# Fitting a helical minibinder to glutamyl-tRNA(Gln) synthetase

A shallow helical surface poses a difficult recognition problem: small side chains offer little to grip, while polar groups give up water only at a cost. The site considered here, on glutamyl-tRNA(Gln) synthetase from Alphaproteobacteria, mixed alanines, leucines and a proline with hydroxyl, amide and charged groups.

Target sequence: MSHRLQELGIAAGEPFWLAVRGNLAKLAEVQAWWQVVSGPITPVITDAGFAASAAALLPAEPFDATTWKSWTQAVGAATGTKGKGLFMSLRQALTGLEHGPELAALLPLIGRDKALKRLAGEAA

Starting 85-residue minibinder: SLEARAKRRFYRYERRQVRRLRRLMRALGFSEEQVEGVVKNFERAAEENLEDLLDGDYESFEEFLRSVRQIPEQLERWARAKAAQ

All structures were modelled, and every change in binding described here was predicted rather than measured. Each round made one or more swaps in the binder and was compared with the parent, the best design up to that point.

## 1. Q34E

With Q34E, predicted binding was improved, and the variant became the parent. Position 34, in the binder's second helix, made no steady contact with the target as either glutamine or glutamate. The swap added a negative charge, but the contacts did not explain the gain.

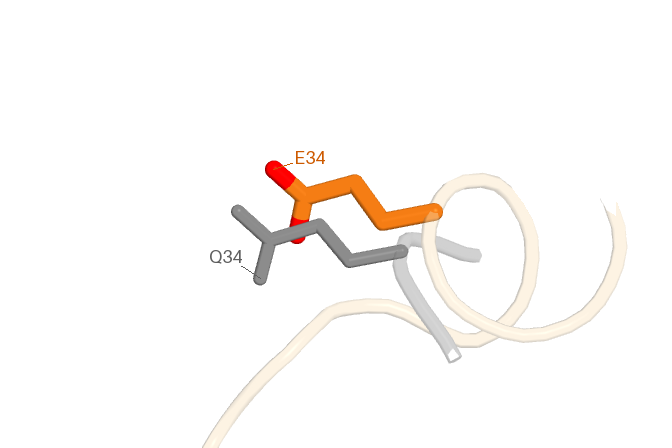
Q34E, with no target residue near enough to draw; close-ups show the old side chain in gray, the new one in orange and target residues in blue. In every panel, a dashed line is a polar contact in that particular model; a bond that most other predictions lack is treated as absent in the text.

## 2. Q74Y

Q74Y was computed to be strongly unfavorable. In the binder's third helix, Q74 had hydrogen-bonded to the backbone of target L57 and rested against L57, P59 and A74. Tyrosine kept P59 and A74 and reached target S70 and W71, but lost L57, while binder W78 lost its packing against target S53. New backbone hydrogen bonds from binder A45 and S67 did not compensate. The ring was probably too bulky for this spot.

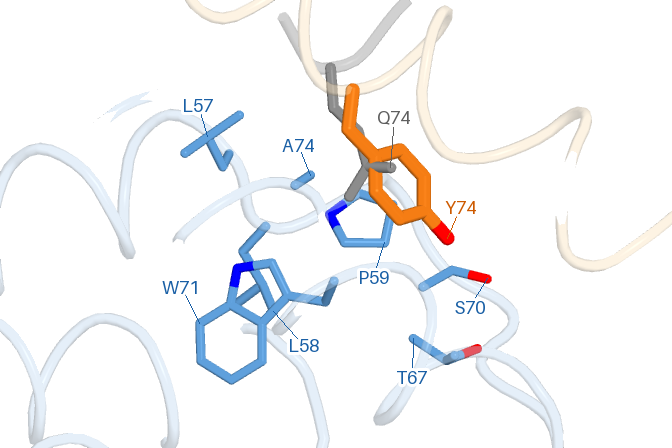
Q74Y among target L57, L58, P59, T67, S70, W71 and A74.

## 3. N49S/W78Q

The pair N49S/W78Q was predicted to diminish binding sharply. Binder N49, in helix 2, had hydrogen-bonded to target Q73, and W78, in helix 3, had covered target S53, L57 and A78 while hydrogen-bonding to S53. The variant could not be placed reliably on the target. Shorter reach at 49 or loss of the broad indole surface at 78 could have been responsible.

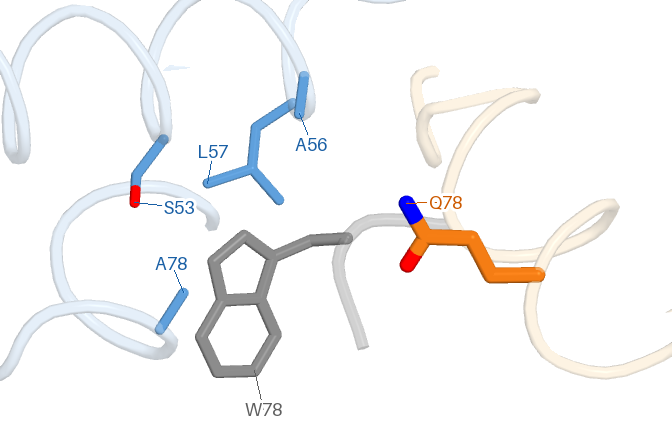
W78Q, overlaid on the parent's pose, with target S53, A56, L57 and A78.

## 4. E63R

Predicted binding was greatly reduced by E63R. Binder E63, in helix 3, had lain against target T66, and with arginine no dependable model of the complex emerged. The swap reversed a charge and lengthened the side chain, but the modest original contact did not account for so large a loss.

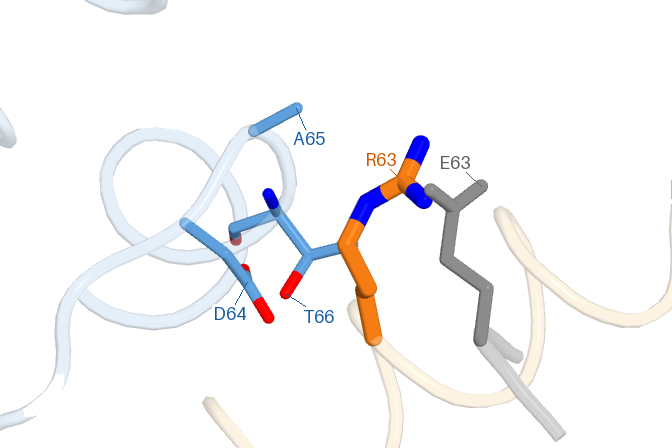
E63R, overlaid on the parent's pose, near target D64, A65 and T66.

## 5. R66M

R66M was computed to be unfavorable. Binder R66, in helix 3, had formed a salt bridge with target D64, whereas uncharged methionine found no lasting partner. A like-charge approach between binder R77 and target R112 also disappeared, but any relief was apparently outweighed by losing the ion pair.

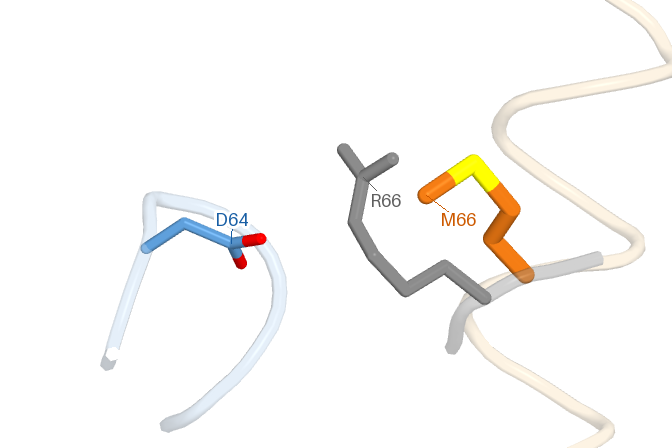
R66M beside target D64.

## 6. A45K/E63D

Together, A45K/E63D greatly reduced predicted binding. Binder A45, in helix 2, had fitted against target Q73, and E63 against target T66. The variant's placement was uncertain. Lysine may have crowded a space suited to a methyl group, or aspartate may have fallen short of T66; the round could not separate these possibilities.

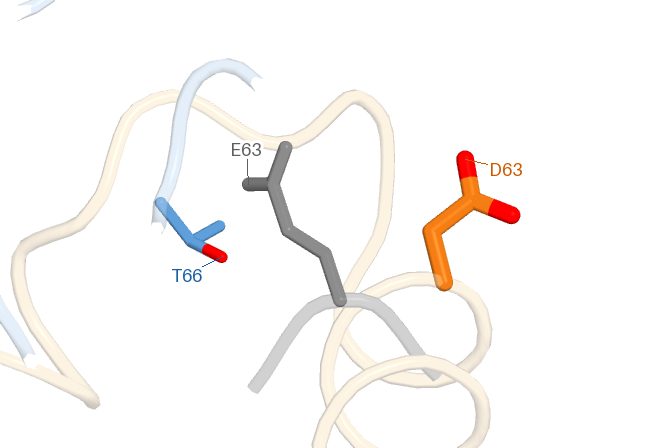
E63D, overlaid on the parent's pose, beside target T66.

## 7. L75I

L75I was predicted to diminish binding. Binder L75, in helix 3, had spanned target A74, A77 and A78, and isoleucine kept A74 and A77 but lost A78. The two side chains are isomers, so shape was the likely cause: branching nearer the backbone seemed to leave part of this alanine patch uncovered.

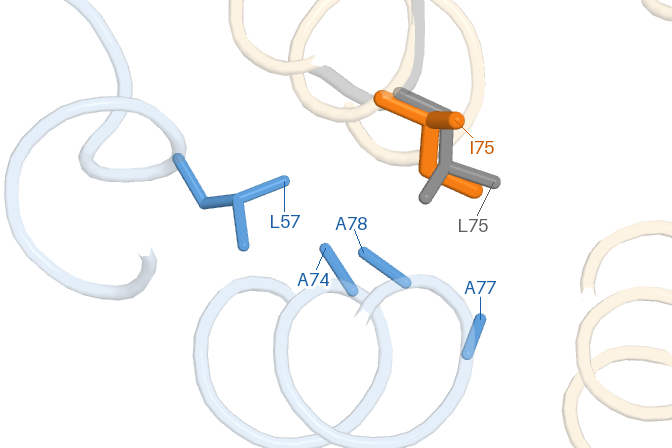
L75I with target L57, A74, A77 and A78.

## 8. W78R/A84R

The combination W78R/A84R was computed to be highly unfavorable and gave no trustworthy binding geometry. Binder W78 had lain over target S53, L57 and A78, while A84, at the end of helix 3, had no steady contact. Placing a charge on a largely nonpolar patch was a plausible cause, although an effect of A84R could not be excluded.

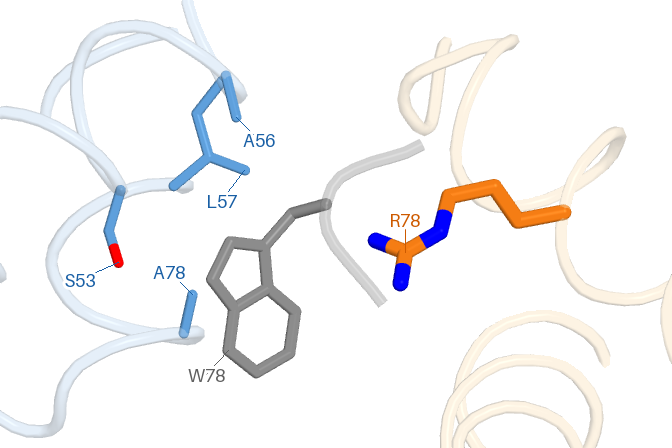
W78R, overlaid on the parent's pose, with target S53, A56, L57 and A78.

## 9. D52R/L75D

With D52R/L75D, predicted binding was steeply reduced, and the complex could not be modelled with confidence. Binder D52, in helix 2, had formed a salt bridge with target K69, which arginine would be expected to repel. Aspartate at 75 would have brought a carboxylate to the target's alanine patch, whose methyl groups could not replace its lost water. Either swap might have sufficed.

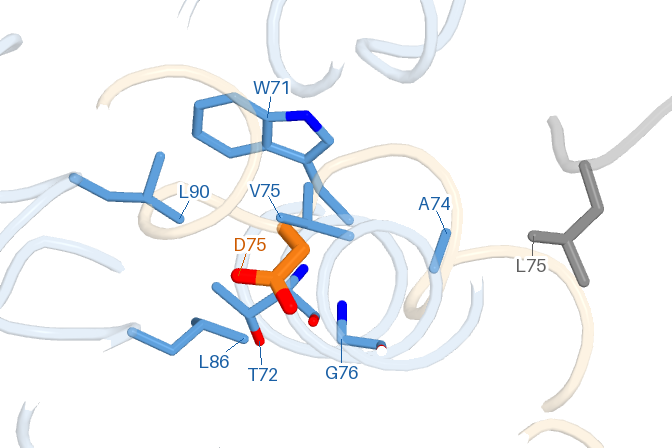
L75D, overlaid on the parent's pose, with target W71, T72, A74, V75, G76, L86 and L90.

## 10. Y58Q

Y58Q was predicted to diminish binding severely, leaving the binder without a well-defined position. Y58, in a binder loop, had hydrogen-bonded to target K69 in the starting design but only grazed it in the parent. So light a contact did not explain the result. The ring may have helped support the loop itself.

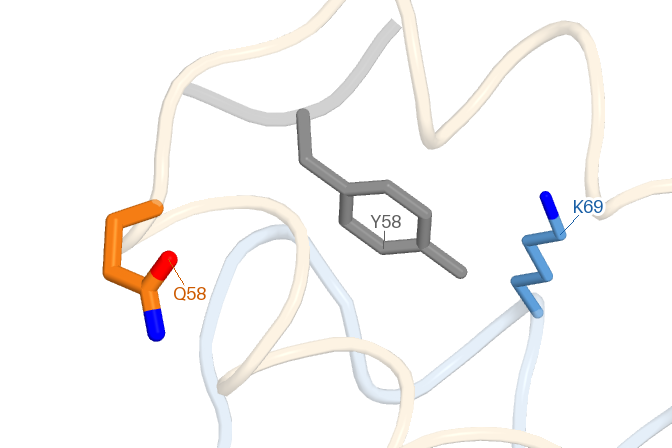
Y58Q, overlaid on the parent's pose, near target K69.

## 11. F64M/Q74L

F64M/Q74L was predicted to boost binding greatly and became the new parent. Binder position 64, in helix 3, had no steady target contact before or after. Leucine at 74 gave up the hydrogen bond to the backbone of target L57 but kept the packing against L57, P59 and A74, nonpolar neighbors well suited to a hydrocarbon side chain.

Other contacts shifted too. Binder N49 gained a hydrogen bond to target K69, and S67 a backbone hydrogen bond to target S70. Binder E63 left target T66, I71 left target S70, and the salt bridge from R66 to target D64 opened. This round alone could not divide the credit between the swaps.

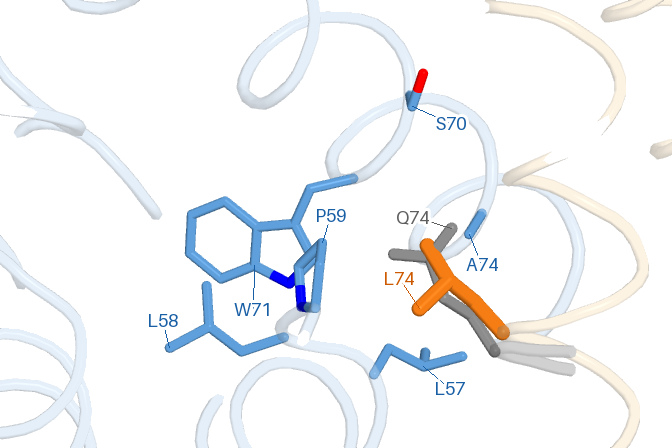
Q74L among target L57, L58, P59, S70, W71 and A74.

## 12. S67G

Predicted binding was markedly reduced by S67G, and no reliable pose was found. Binder S67, in helix 3, had hydrogen-bonded to target S70 through both side-chain and backbone interactions. Glycine removed the hydroxyl and, being a poor helix former, may also have loosened this part of the binder.

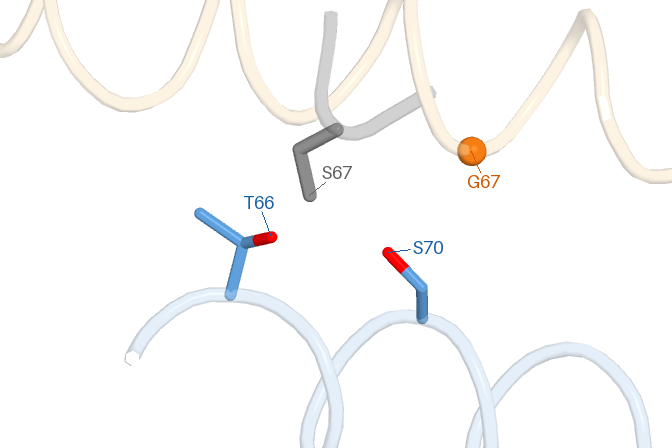
S67G, overlaid on the parent's pose, near target T66 and S70.

## 13. R44Y/Q70N

R44Y/Q70N was computed to be strongly unfavorable. Binder R44, in helix 2, had sat near the like charge of target K82, and Q70, in helix 3, had rested on target S70. Although tyrosine removed a possible repulsion, the variant had no convincing placement. Aromatic bulk at 44 or the shorter amide at 70 could have been the cause.

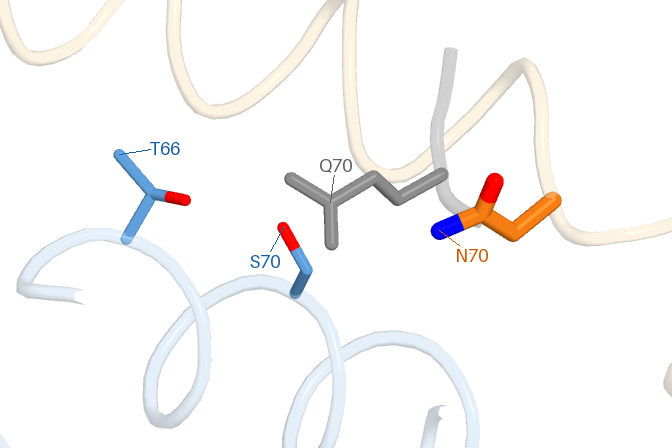
Q70N, overlaid on the parent's pose, near target T66 and S70.

## 14. D52E/Y58N

The pair D52E/Y58N greatly reduced predicted binding and left the arrangement of the complex unresolved. Both binder residues had engaged target K69, D52 by a salt bridge and Y58 by a hydrogen bond. Glutamate preserved the charge but altered its reach, and asparagine removed the ring. Round 10 suggested that losing tyrosine could be enough, so the effect of D52E remained unknown.

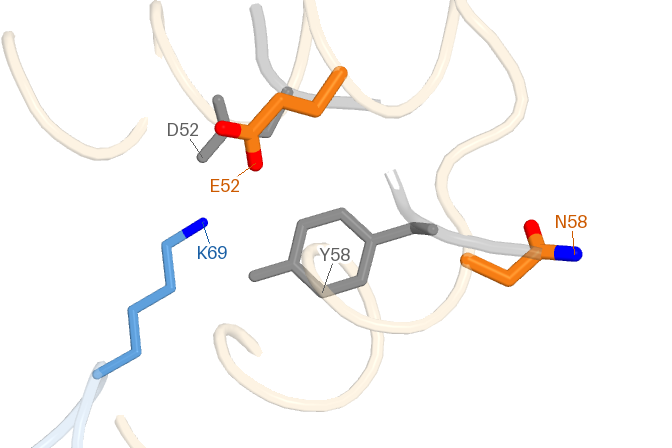
D52E/Y58N, overlaid on the parent's pose, around target K69.

## 15. I71V

I71V was computed to be favorable and was carried forward. Binder I71, in helix 3, had contacted target Q73 and A74; valine kept both and added S70. Nearby, binder S67 came to rest on target T66 and V68 on target K69, while Q70 moved from target S70 to P59. The hydrogen bond from binder N49 to target K69 was lost. Removing one carbon probably let the helix settle more snugly.

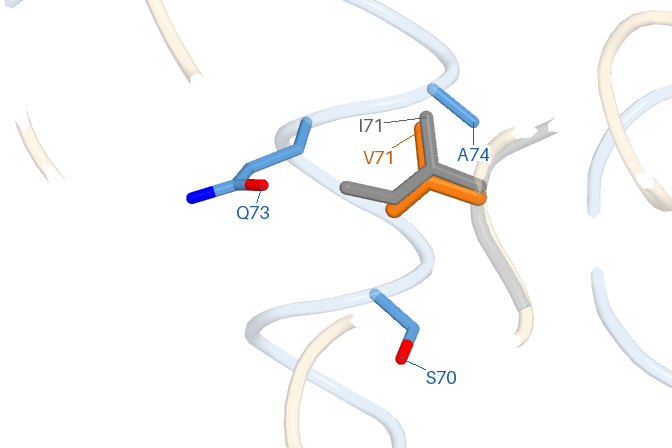
I71V against target S70, Q73 and A74.

## 16. L74Q

The reversion L74Q was predicted to diminish binding sharply. Binder L74 had nestled among target L57, P59, S70 and A74. Glutamine restored the hydrogen bond to the L57 backbone but no longer packed against that residue. Binder S67 also lost its backbone hydrogen bond to target S70, and Q70 left target P59. Because M64 stayed in place, this round isolated the value of leucine, suggesting that nonpolar fit mattered more here than the hydrogen bond.

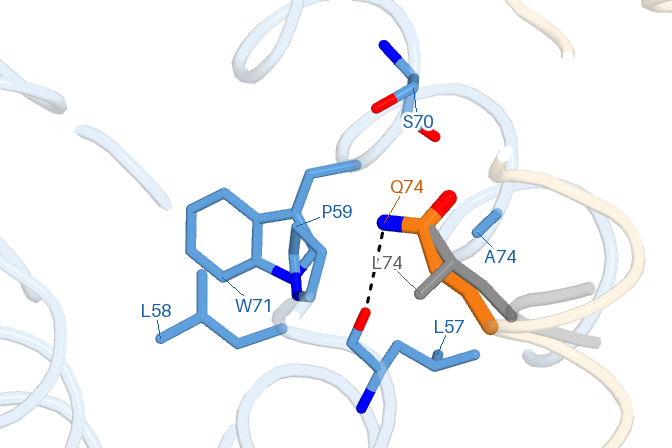
L74Q among target L57, L58, P59, S70, W71 and A74.

## 17. N41H/L74F

With N41H/L74F, predicted binding was greatly reduced, and the binder could not be positioned with any certainty. Binder N41, in helix 2, had touched target A77 and hydrogen-bonded to its backbone, a geometry histidine might not reproduce. Phenylalanine may have overfilled leucine's place among target L57, P59, S70 and A74, as tyrosine seemed to in round 2, but neither swap was tested alone.

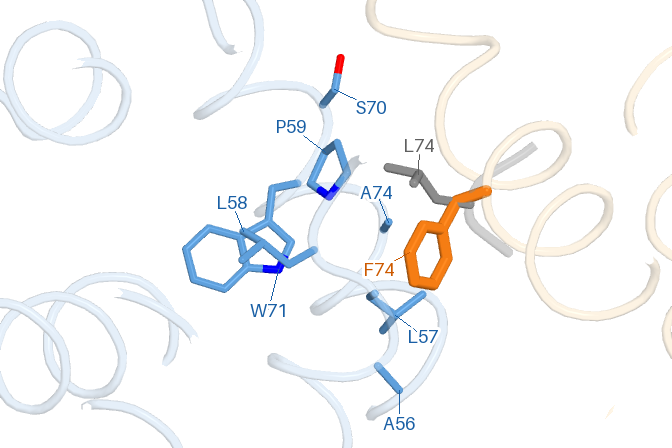
L74F, overlaid on the parent's pose, with target A56, L57, L58, P59, S70, W71 and A74.

## What the target asks of a binder

The best design came from round 15 and carried Q34E/F64M/I71V/Q74L. Its predicted binding was greatly improved over the start, and its interface was modelled with confidence.

Final sequence: SLEARAKRRFYRYERRQVRRLRRLMRALGFSEEEVEGVVKNFERAAEENLEDLLDGDYESFEEMLRSVRQVPELLERWARAKAAQ

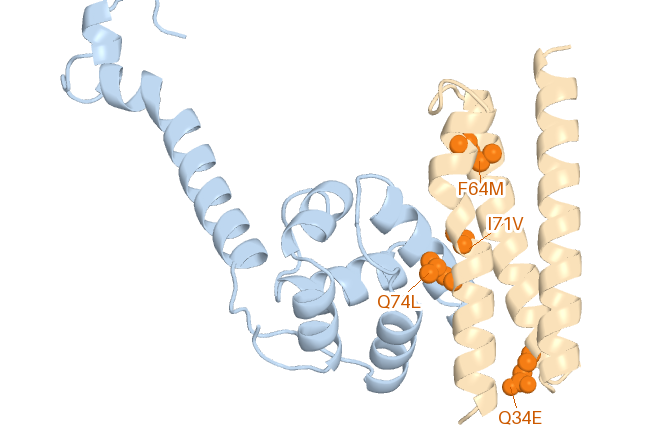
The final complex, with the target in pale blue, the binder in pale orange and side chains that differ from the start as orange spheres.

The predictions favored closely fitted nonpolar side chains along the binder's third helix: valine at 71 against target S70, Q73 and A74, leucine at 74 beside target L57 and P59, and leucine at 75 across the alanine patch. Binder W78 covered target L57 and A78, though it was only ever replaced in paired swaps.

Around this core, the predictions favored keeping binder S67 against target T66 and S70, and Y58 near target K69. The best model also paired binder D52 with target K69, N49 with Q73, and N41 and R77 with the target's backbone, although these were not tested individually.

The swaps to avoid, on the computed evidence, were tyrosine or glutamine at binder position 74, isoleucine at 75, glycine at 67, glutamine at 58, arginine at 63 and, in the earlier parent, methionine at 66. Charges on the nonpolar patch were also suspect. At the center of this site, the predictions favored aliphatic side chains of closely matched size and branching over added bulk or an extra hydrogen bond.